Scientist: What is the target?

Colleague: A bacterial RNase NYN domain-containing protein from the Terrabacteria group, possibly just one domain of it. The site spans helices, strands and loops, with a largely hydrophobic patch beside acidic residues.

Scientist: The target sequence is MSTYGSDEKPIIVDGSNVAYEGVPKGSKPELSNILAVRKALEKRGYDPVIIVDAALHHVVDQPSQIEHLIDKDAILQAPAGTDADYFILETAGRMHAQVVSNDEYRPYRDRFPWIDKRRVPFMIIDGQVELYLPDLKPADQERHDG

The starting minibinder is SREVRRILREFERLAREARELFEREGVLSYEDIEFFKLLIKVYKIMLRRRGLTEEELKEIFREYEELAREMEEEYERERRRRQ

Backbone model:
């Protein structure tokens, strides 16, 4: 049993899901959503790992900037021709990490029965990120209402 | 540091599991190979955030990147036999 709860915790971010949060129909997914979630997680003592599907850089509002982040491995891209949800969930499973996403991953619930326990839903309101961390331990009570 | 040692120990466990799978199966699926390559990148991200240089990361992960190449080579050989 590992007790790594005292320092930075790895957390997986479904970057494509985050990029589309609150985006109007017909509008491009937003890189700023991903960066805002990353910043919010870092402030809470998490170590975020962001995974995006292979198609996102073609449609995102700042394609050159996201390509730069991918090139330096600041954002990870799931392999082309694969299901990004699989890589997100498999990575989180192997690392015993939570997953930031508003996707319930319904097709994957049998393969990854932990989804309901480790999924962290979120909201973005005027650039401010609200994270719904259902499994916070009492020792993590430094969080602020946001 | 303590964080770096913890991160490396976690990765070493995952890499050992991947090597054991490869040795048992002989040829891994495309998804398994790409997952191992992704894990290498994940752990590089975490270590880079803790101040490791690109030279240090290259040295630490050299053997695992070689393992990934071996996995890819066997996958390619099997794919060609099926053609």
């Amino acid at each position: 049993m590992s007790t790594y709860g005292s320092d930075e915790k790895p957390i997986i971010v479904d970057g494509s899901n985050v990029a589309y949060e609150g985006v109007p129909k017909g509008s491009k997914p937003e890189l700023s959503n991903i960066l805002a979630v990353r910043k919010a997680l870092e402030k809470r003592g998490y170590d975020p790992v962001i995974i995006v599907d292979a198609a996102l850089h073609h449609v995102v509002d700042q394609p050159s900037q996201i390509e730069h982040l991918i090139d330096k491995d600041a954002i990870l891209q799931a392999p082309a021709g694969t299901d990004a949800d699989y890589f997100i969930l498999e990575t989180a499973g192997r690392m015993h990490a939570q997953v930031v996403s508003n996707d319930e991953y319904r097709p994957y619930r049998d393969r990854f029965p932990w989804i309901d326990k480790r999924r962290v839903p979120f909201m973005i309101i005027d650039g401010q990120v609200e994270l719904y961390l259902p499994d916070l331990k009492p020792a993590d009570q430094e969080r602020h209402d946001g | 540091s303590r964080e770096v040692r913890r991160i490396l120990r976690e990765f070493e466990r995952l890499a050992r599991e991947a090597r054991e799978l490869f040795e048992r199966e002989g040829v891994l699926s495309y998804e398994d190979i790409e997952f191992f390559k992704l894990l290498i990148k994940v752990y590089k991200i975490m270590l880079r955030r803790r101040g490791l240089t690109e030279e240090e990361l290259k040295e630490i992960f050299r053997e695992y990147e070689e393992l990934a190449r071996e996995m890819e080579e066997e996958y390619e050989r099997e794919r060609r036999r099926r053609q």

How do we judge swaps in the binder?

Colleague: Each design is compared with the incumbent, the best so far. All structures and binding outcomes here are computed, not measured.

Scientist: What does p.Glu34Lys do, in the second helix?

Colleague: It is predicted to impair binding severely. Lysine keeps glutamate's contacts with target Pro79 and Phe87, so these don't explain the drop. Elsewhere, binder Arg50 loses its salt bridge to target Glu8, which may contribute.

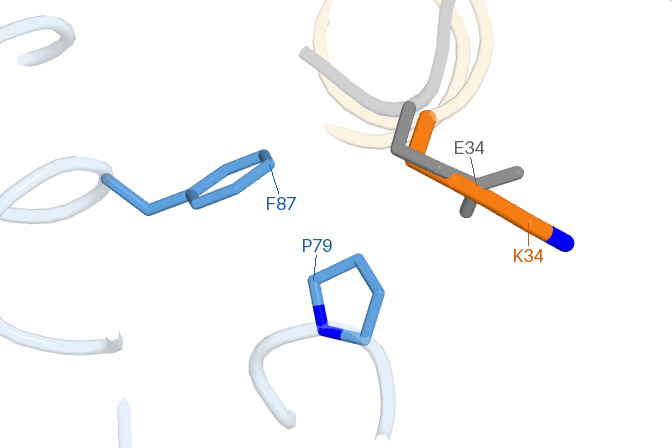
p.Glu34Lys by target Pro79 and Phe87, with the old side chain gray, the new orange and target residues blue. Throughout, dashed lines are the polar contacts of just the one model drawn; the text follows the consensus of the predictions, so the two can differ.

Scientist: And p.Arg2Asp, in the first helix?

Colleague: Predicted binding is essentially unchanged. Neither residue makes steady target contact, which probably explains why reversing the charge is tolerated.

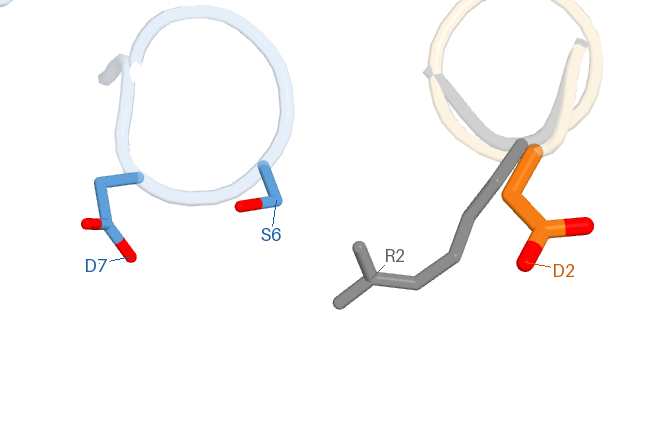
p.Arg2Asp with target Ser6 and Asp7.

Scientist: What about p.Arg50Gly, toward the second helix's end?

Colleague: The calculation strongly disfavors it. Arginine forms salt bridges with target Glu8 and Asp47, while glycine makes no lasting contact. Losing that charge pairing probably hurts, and glycine may also loosen the helix.

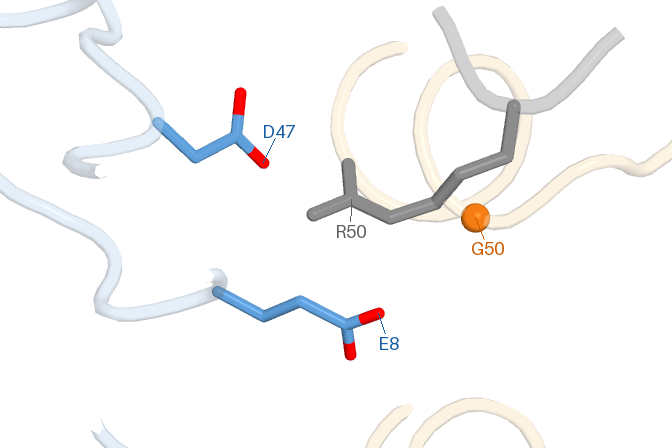
p.Arg50Gly with target Glu8 and Asp47.

Scientist: Suppose we combine p.Val42Thr and p.Arg50Thr?

Colleague: That is predicted to impair binding, though less drastically. Binder Val42, midway along the second helix, nestles against target Val49, Leu76 and Met95; the more polar threonine loses Leu76. The salt bridges at binder position 50 vanish again, so either swap could be responsible.

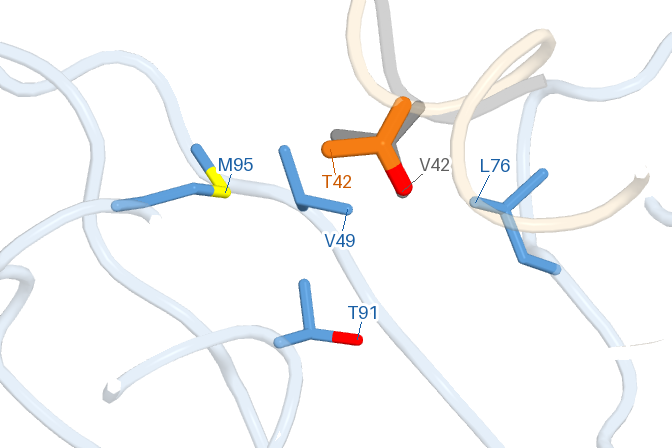
p.Val42Thr with target Val49, Leu76, Thr91 and Met95.

Scientist: How does p.Arg13Lys fare?

Colleague: The calculation has no real preference. This first-helix arginine only grazes target Arg94 and His96, so little seems lost when lysine makes no steady contact.

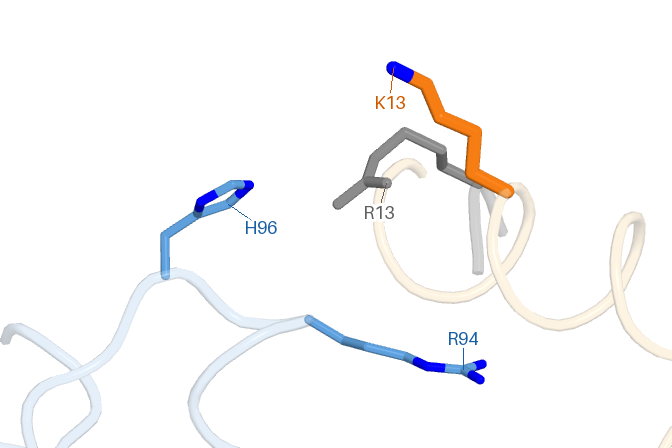
p.Arg13Lys with target Arg94 and His96.

Scientist: And p.Arg9Ser, on the same helix?

Colleague: Predicted binding stays level. Neither side chain engages the target consistently.

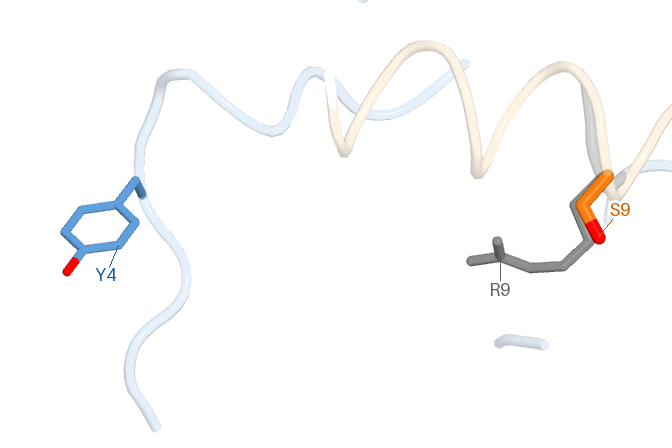
p.Arg9Ser with target Tyr4.

Scientist: What happens with p.Phe35Met, in the second helix?

Colleague: It is predicted to improve binding, and this design becomes the incumbent. Phenylalanine lies against target Phe87, Glu90, Thr91 and Arg94; methionine keeps all but Arg94. A flexible hydrophobic chain may fit this helical surface more comfortably than a rigid ring.

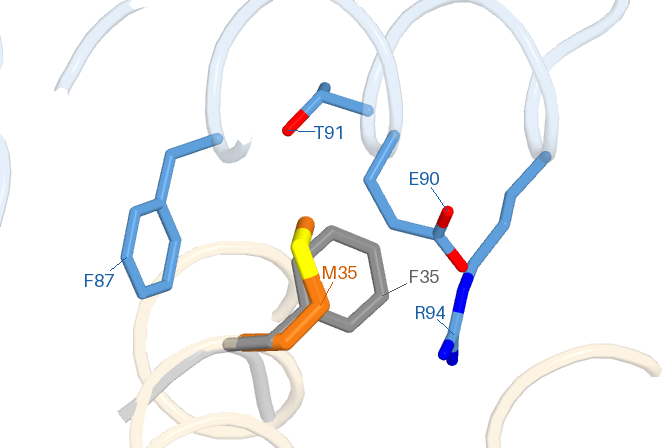
p.Phe35Met with target Phe87, Glu90, Thr91 and Arg94.

Scientist: Building on that, p.Val42Phe with p.Ile45Trp?

Colleague: The pair is heavily disfavored by the calculation. Phenylalanine adds target Asp47 and Pro48 to valine's contacts. A helical turn away, tryptophan keeps isoleucine's contact with target Asp73 but trades Leu76 for Pro48 and Ala74. Binder Lys41 and Met46 lose their hold on target Leu76 and Met95, respectively, suggesting that the combined bulk disrupts neighboring packing.

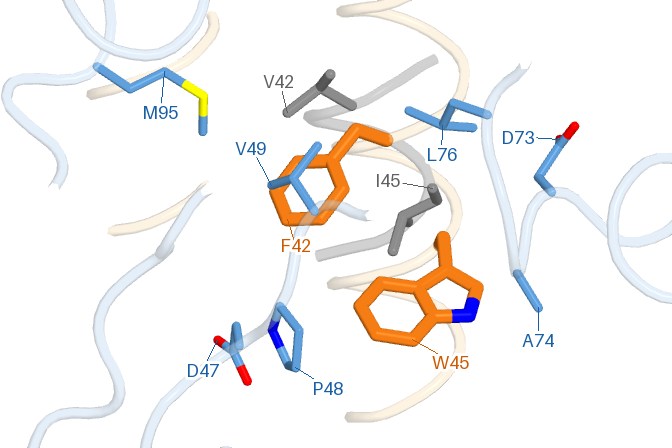
p.Val42Phe and p.Ile45Trp with target Asp47, Pro48, Val49, Asp73, Ala74, Leu76 and Met95.

Scientist: What about p.Leu14Gln plus p.Tyr43Lys?

Colleague: Together they leave predicted binding about the same. In the first helix, leucine's packing against target Arg94 gives way to a glutamine hydrogen bond with that residue's backbone. In the second, tyrosine rests on target Met95, which lysine merely brushes. Gain and loss might cancel, or both might be minor.

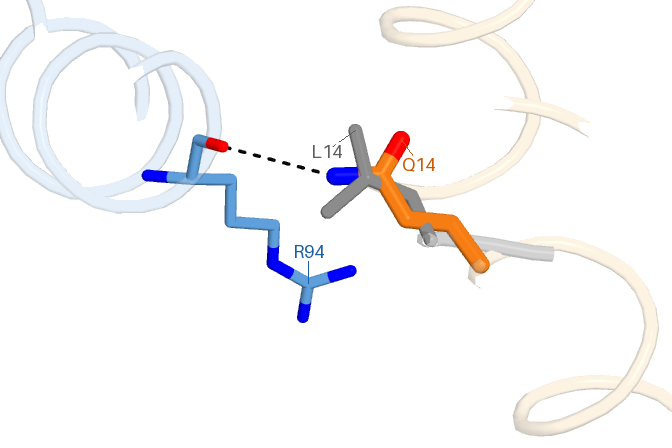
p.Leu14Gln with target Arg94.

Scientist: And p.Arg49His?

Colleague: It is neutral in the calculation. In the incumbent, this second-helix arginine forms salt bridges with target Glu42 and Asp47. Histidine instead hydrogen-bonds to Asp47 and leans against it and target Tyr4, which may compensate.

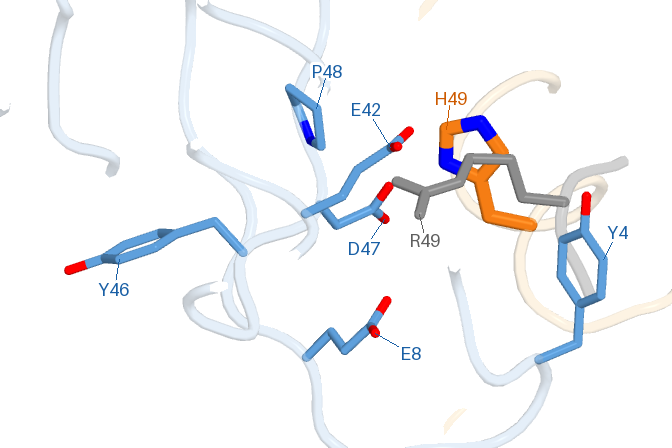
p.Arg49His with target Tyr4, Glu8, Glu42 and Asp47.

Scientist: How about p.Lys41Tyr with p.Met46Lys, both in the second helix?

Colleague: They are predicted to impair binding sharply. Tyrosine all but loses the original lysine's contact with target Leu76, and binder Leu38 loses Leu76 too. The new lysine still meets target Met95, but brings a charge where methionine offers a nonpolar partner. Either change could be costly.

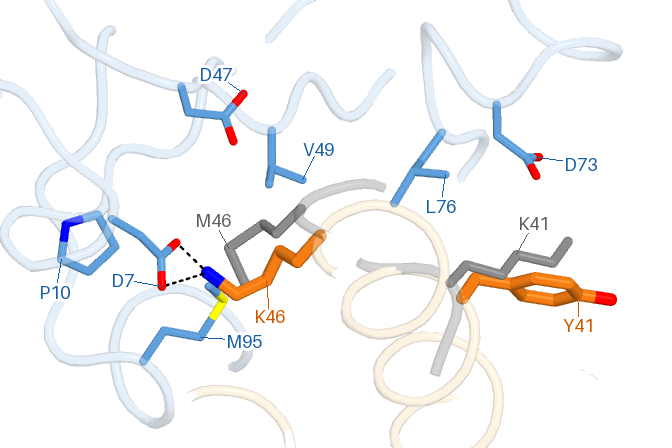
p.Lys41Tyr and p.Met46Lys with target residues including Pro10, Leu76 and Met95.

Scientist: What do p.Leu38Tyr and p.Tyr43Met do together?

Colleague: The calculation rates them level with the incumbent. Binder Leu38, also in the second helix, touches target Leu76 and Phe87. Tyrosine leaves Leu76, keeps Phe87, reaches Ile51, Gln77, Ala78 and Pro79, and hydrogen-bonds to Gln77's backbone. Methionine preserves the contact with target Met95. However, the binder shifts, losing contacts at target Thr82 and Thr91, among others, which may offset the gains.

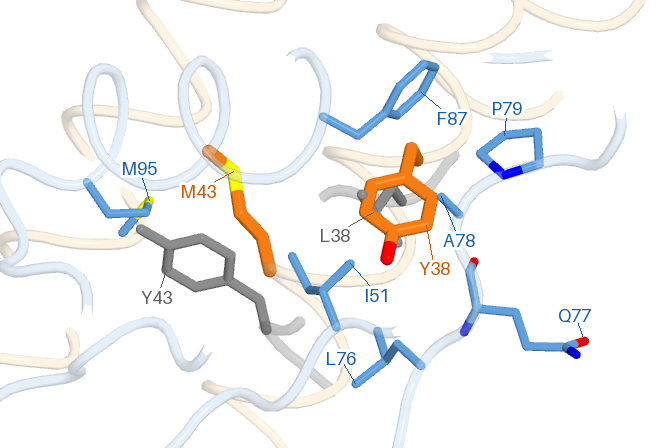
p.Leu38Tyr and p.Tyr43Met with target residues including Leu76, Gln77, Phe87 and Met95.

Scientist: And p.Lys41Leu alongside p.Arg48Lys?

Colleague: No appreciable change in binding is predicted. Leucine sits against target Leu76 just as lysine does, suggesting that this contact relies on hydrocarbon rather than charge. Binder Arg48 only skims target Lys72 and Asp73, and its replacement skims Lys72.

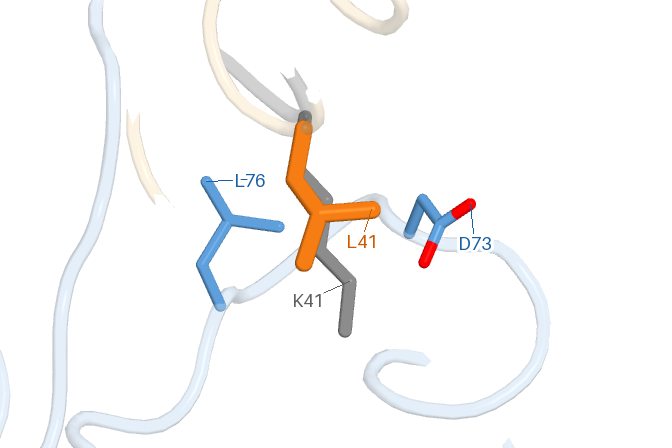
p.Lys41Leu with target Asp73 and Leu76.

Scientist: What about p.Val42Phe alone?

Colleague: The calculation disfavors it by a wide margin. The ring keeps target Val49, Leu76 and Met95 and adds Ile12 and Thr91. Those extra contacts don't explain a loss, but the ring may be too large for the space valine fills. This swap needs no accompanying tryptophan to do damage.

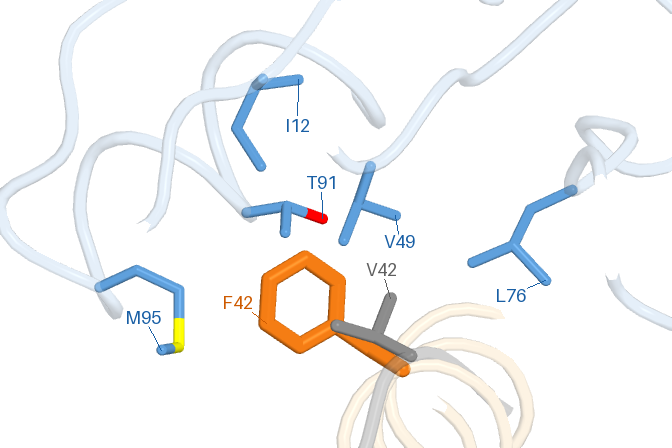
p.Val42Phe with target Ile12, Val49, Leu76, Thr91 and Met95.

Scientist: And p.Arg2Ala?

Colleague: Predicted binding hardly moves. Like arginine and aspartate here, alanine has no stable partner on the target.

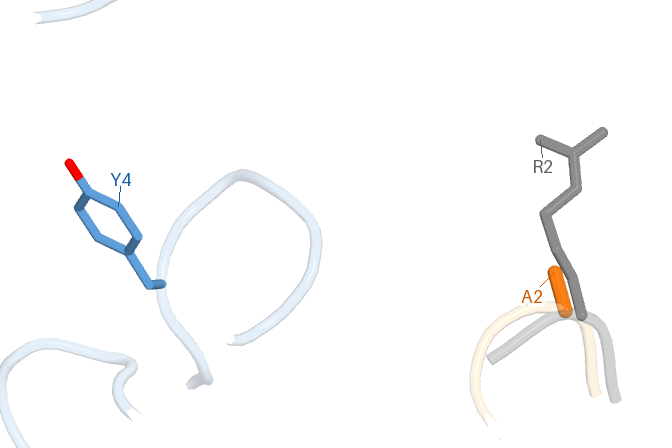
p.Arg2Ala with target Tyr4.

Scientist: Suppose we pair p.Leu38Ala with p.Val42Asn?

Colleague: That is predicted to impair binding greatly. Alanine keeps target Phe87 but exchanges Leu76 for Pro79. Asparagine retains target Leu76 while losing Val49 and Met95, and the binder settles differently. Shrinking one hydrophobic side chain and making another polar plausibly undermines the patch, though their shares can't be separated.

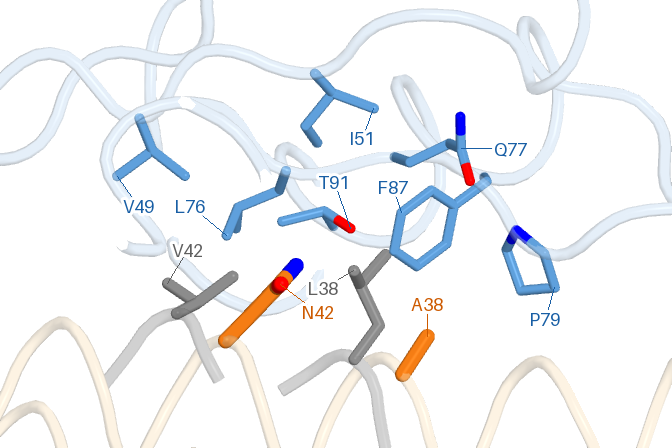
p.Leu38Ala and p.Val42Asn with target residues including Val49, Leu76, Pro79 and Phe87.

Scientist: What of p.Met35Trp with p.Met46Asn?

Colleague: This design is strongly disfavored by the calculation, which finds no reliable placement for the binder, so new contacts are unknown. In the incumbent, binder Met35 meets target Phe87, Glu90 and Thr91, and binder Met46 meets target Met95. Tryptophan may be too bulky, or asparagine too short and polar.

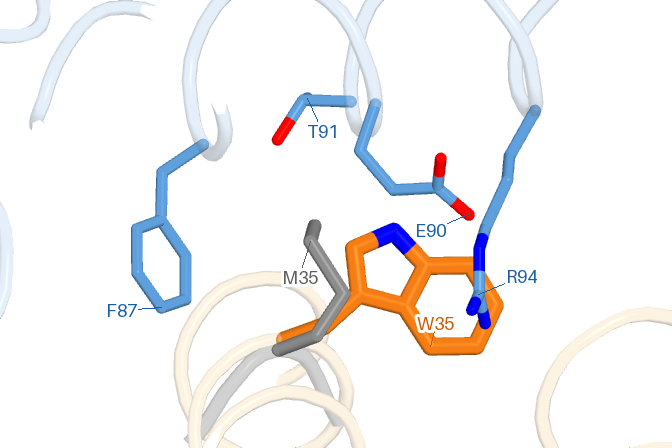
p.Met35Trp, laid onto the incumbent's pose, with target Phe87, Glu90, Thr91 and Arg94.

Scientist: And p.Ile45Arg with p.Glu56Gln?

Colleague: The calculation favors this design, making it the incumbent. Isoleucine touches target Asp73 and Leu76. Arginine instead forms a salt bridge with target Asp47, hydrogen-bonds to Pro48's backbone and lies along Val49. Its long chain and charged tip suit this border between hydrophobic and acidic surfaces. Binder position 56, in the third helix, has no steady contact before or after, so arginine is the likelier cause, although neither swap appears alone.

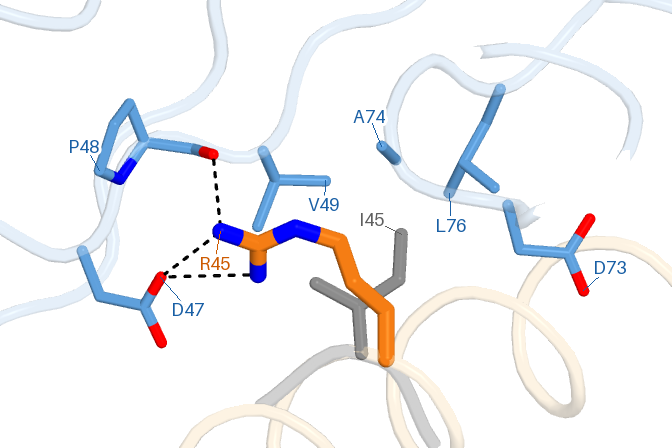
p.Ile45Arg with target Asp47, Pro48, Val49, Asp73 and Leu76.

Scientist: Which design is best overall?

Colleague: That one, carrying p.Phe35Met, p.Ile45Arg and p.Glu56Gln. It is predicted to improve binding greatly over the start, with a confidently modelled interface.

Its sequence is SREVRRILREFERLAREARELFEREGVLSYEDIEMFKLLIKVYKRMLRRRGLTEEQLKEIFREYEELAREMEEEYERERRRRQ

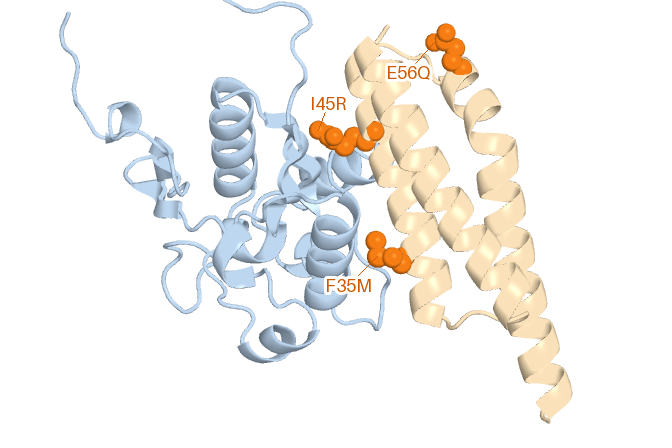
The final complex, with target pale blue, binder pale orange and side chains that differ from the start as orange spheres.

Scientist: So what does this target want from a binder?

Colleague: The predictions favor an interface carried by the binder's second helix. Against target Val49, Leu76, Phe87 and Met95, that means well-fitted hydrophobic side chains: flexible methionine at binder position 35, leucine at 38, compact valine at 42 and methionine at 46. Tyrosine at 38 and leucine at 41 are tolerated in the pairs examined.

Near target Glu8 and Asp47, the predictions favor arginine at binder position 50 and probably 45, while 49 accepts arginine or histidine. Binder positions 2, 9 and 13 appear forgiving. The calculation argues against lysine at 34, phenylalanine at 42 and removing the arginine at 50. With less certainty, because those swaps come paired, it also warns against polar replacements at 42 or 46, alanine at 38, tyrosine at 41 and tryptophan at 35.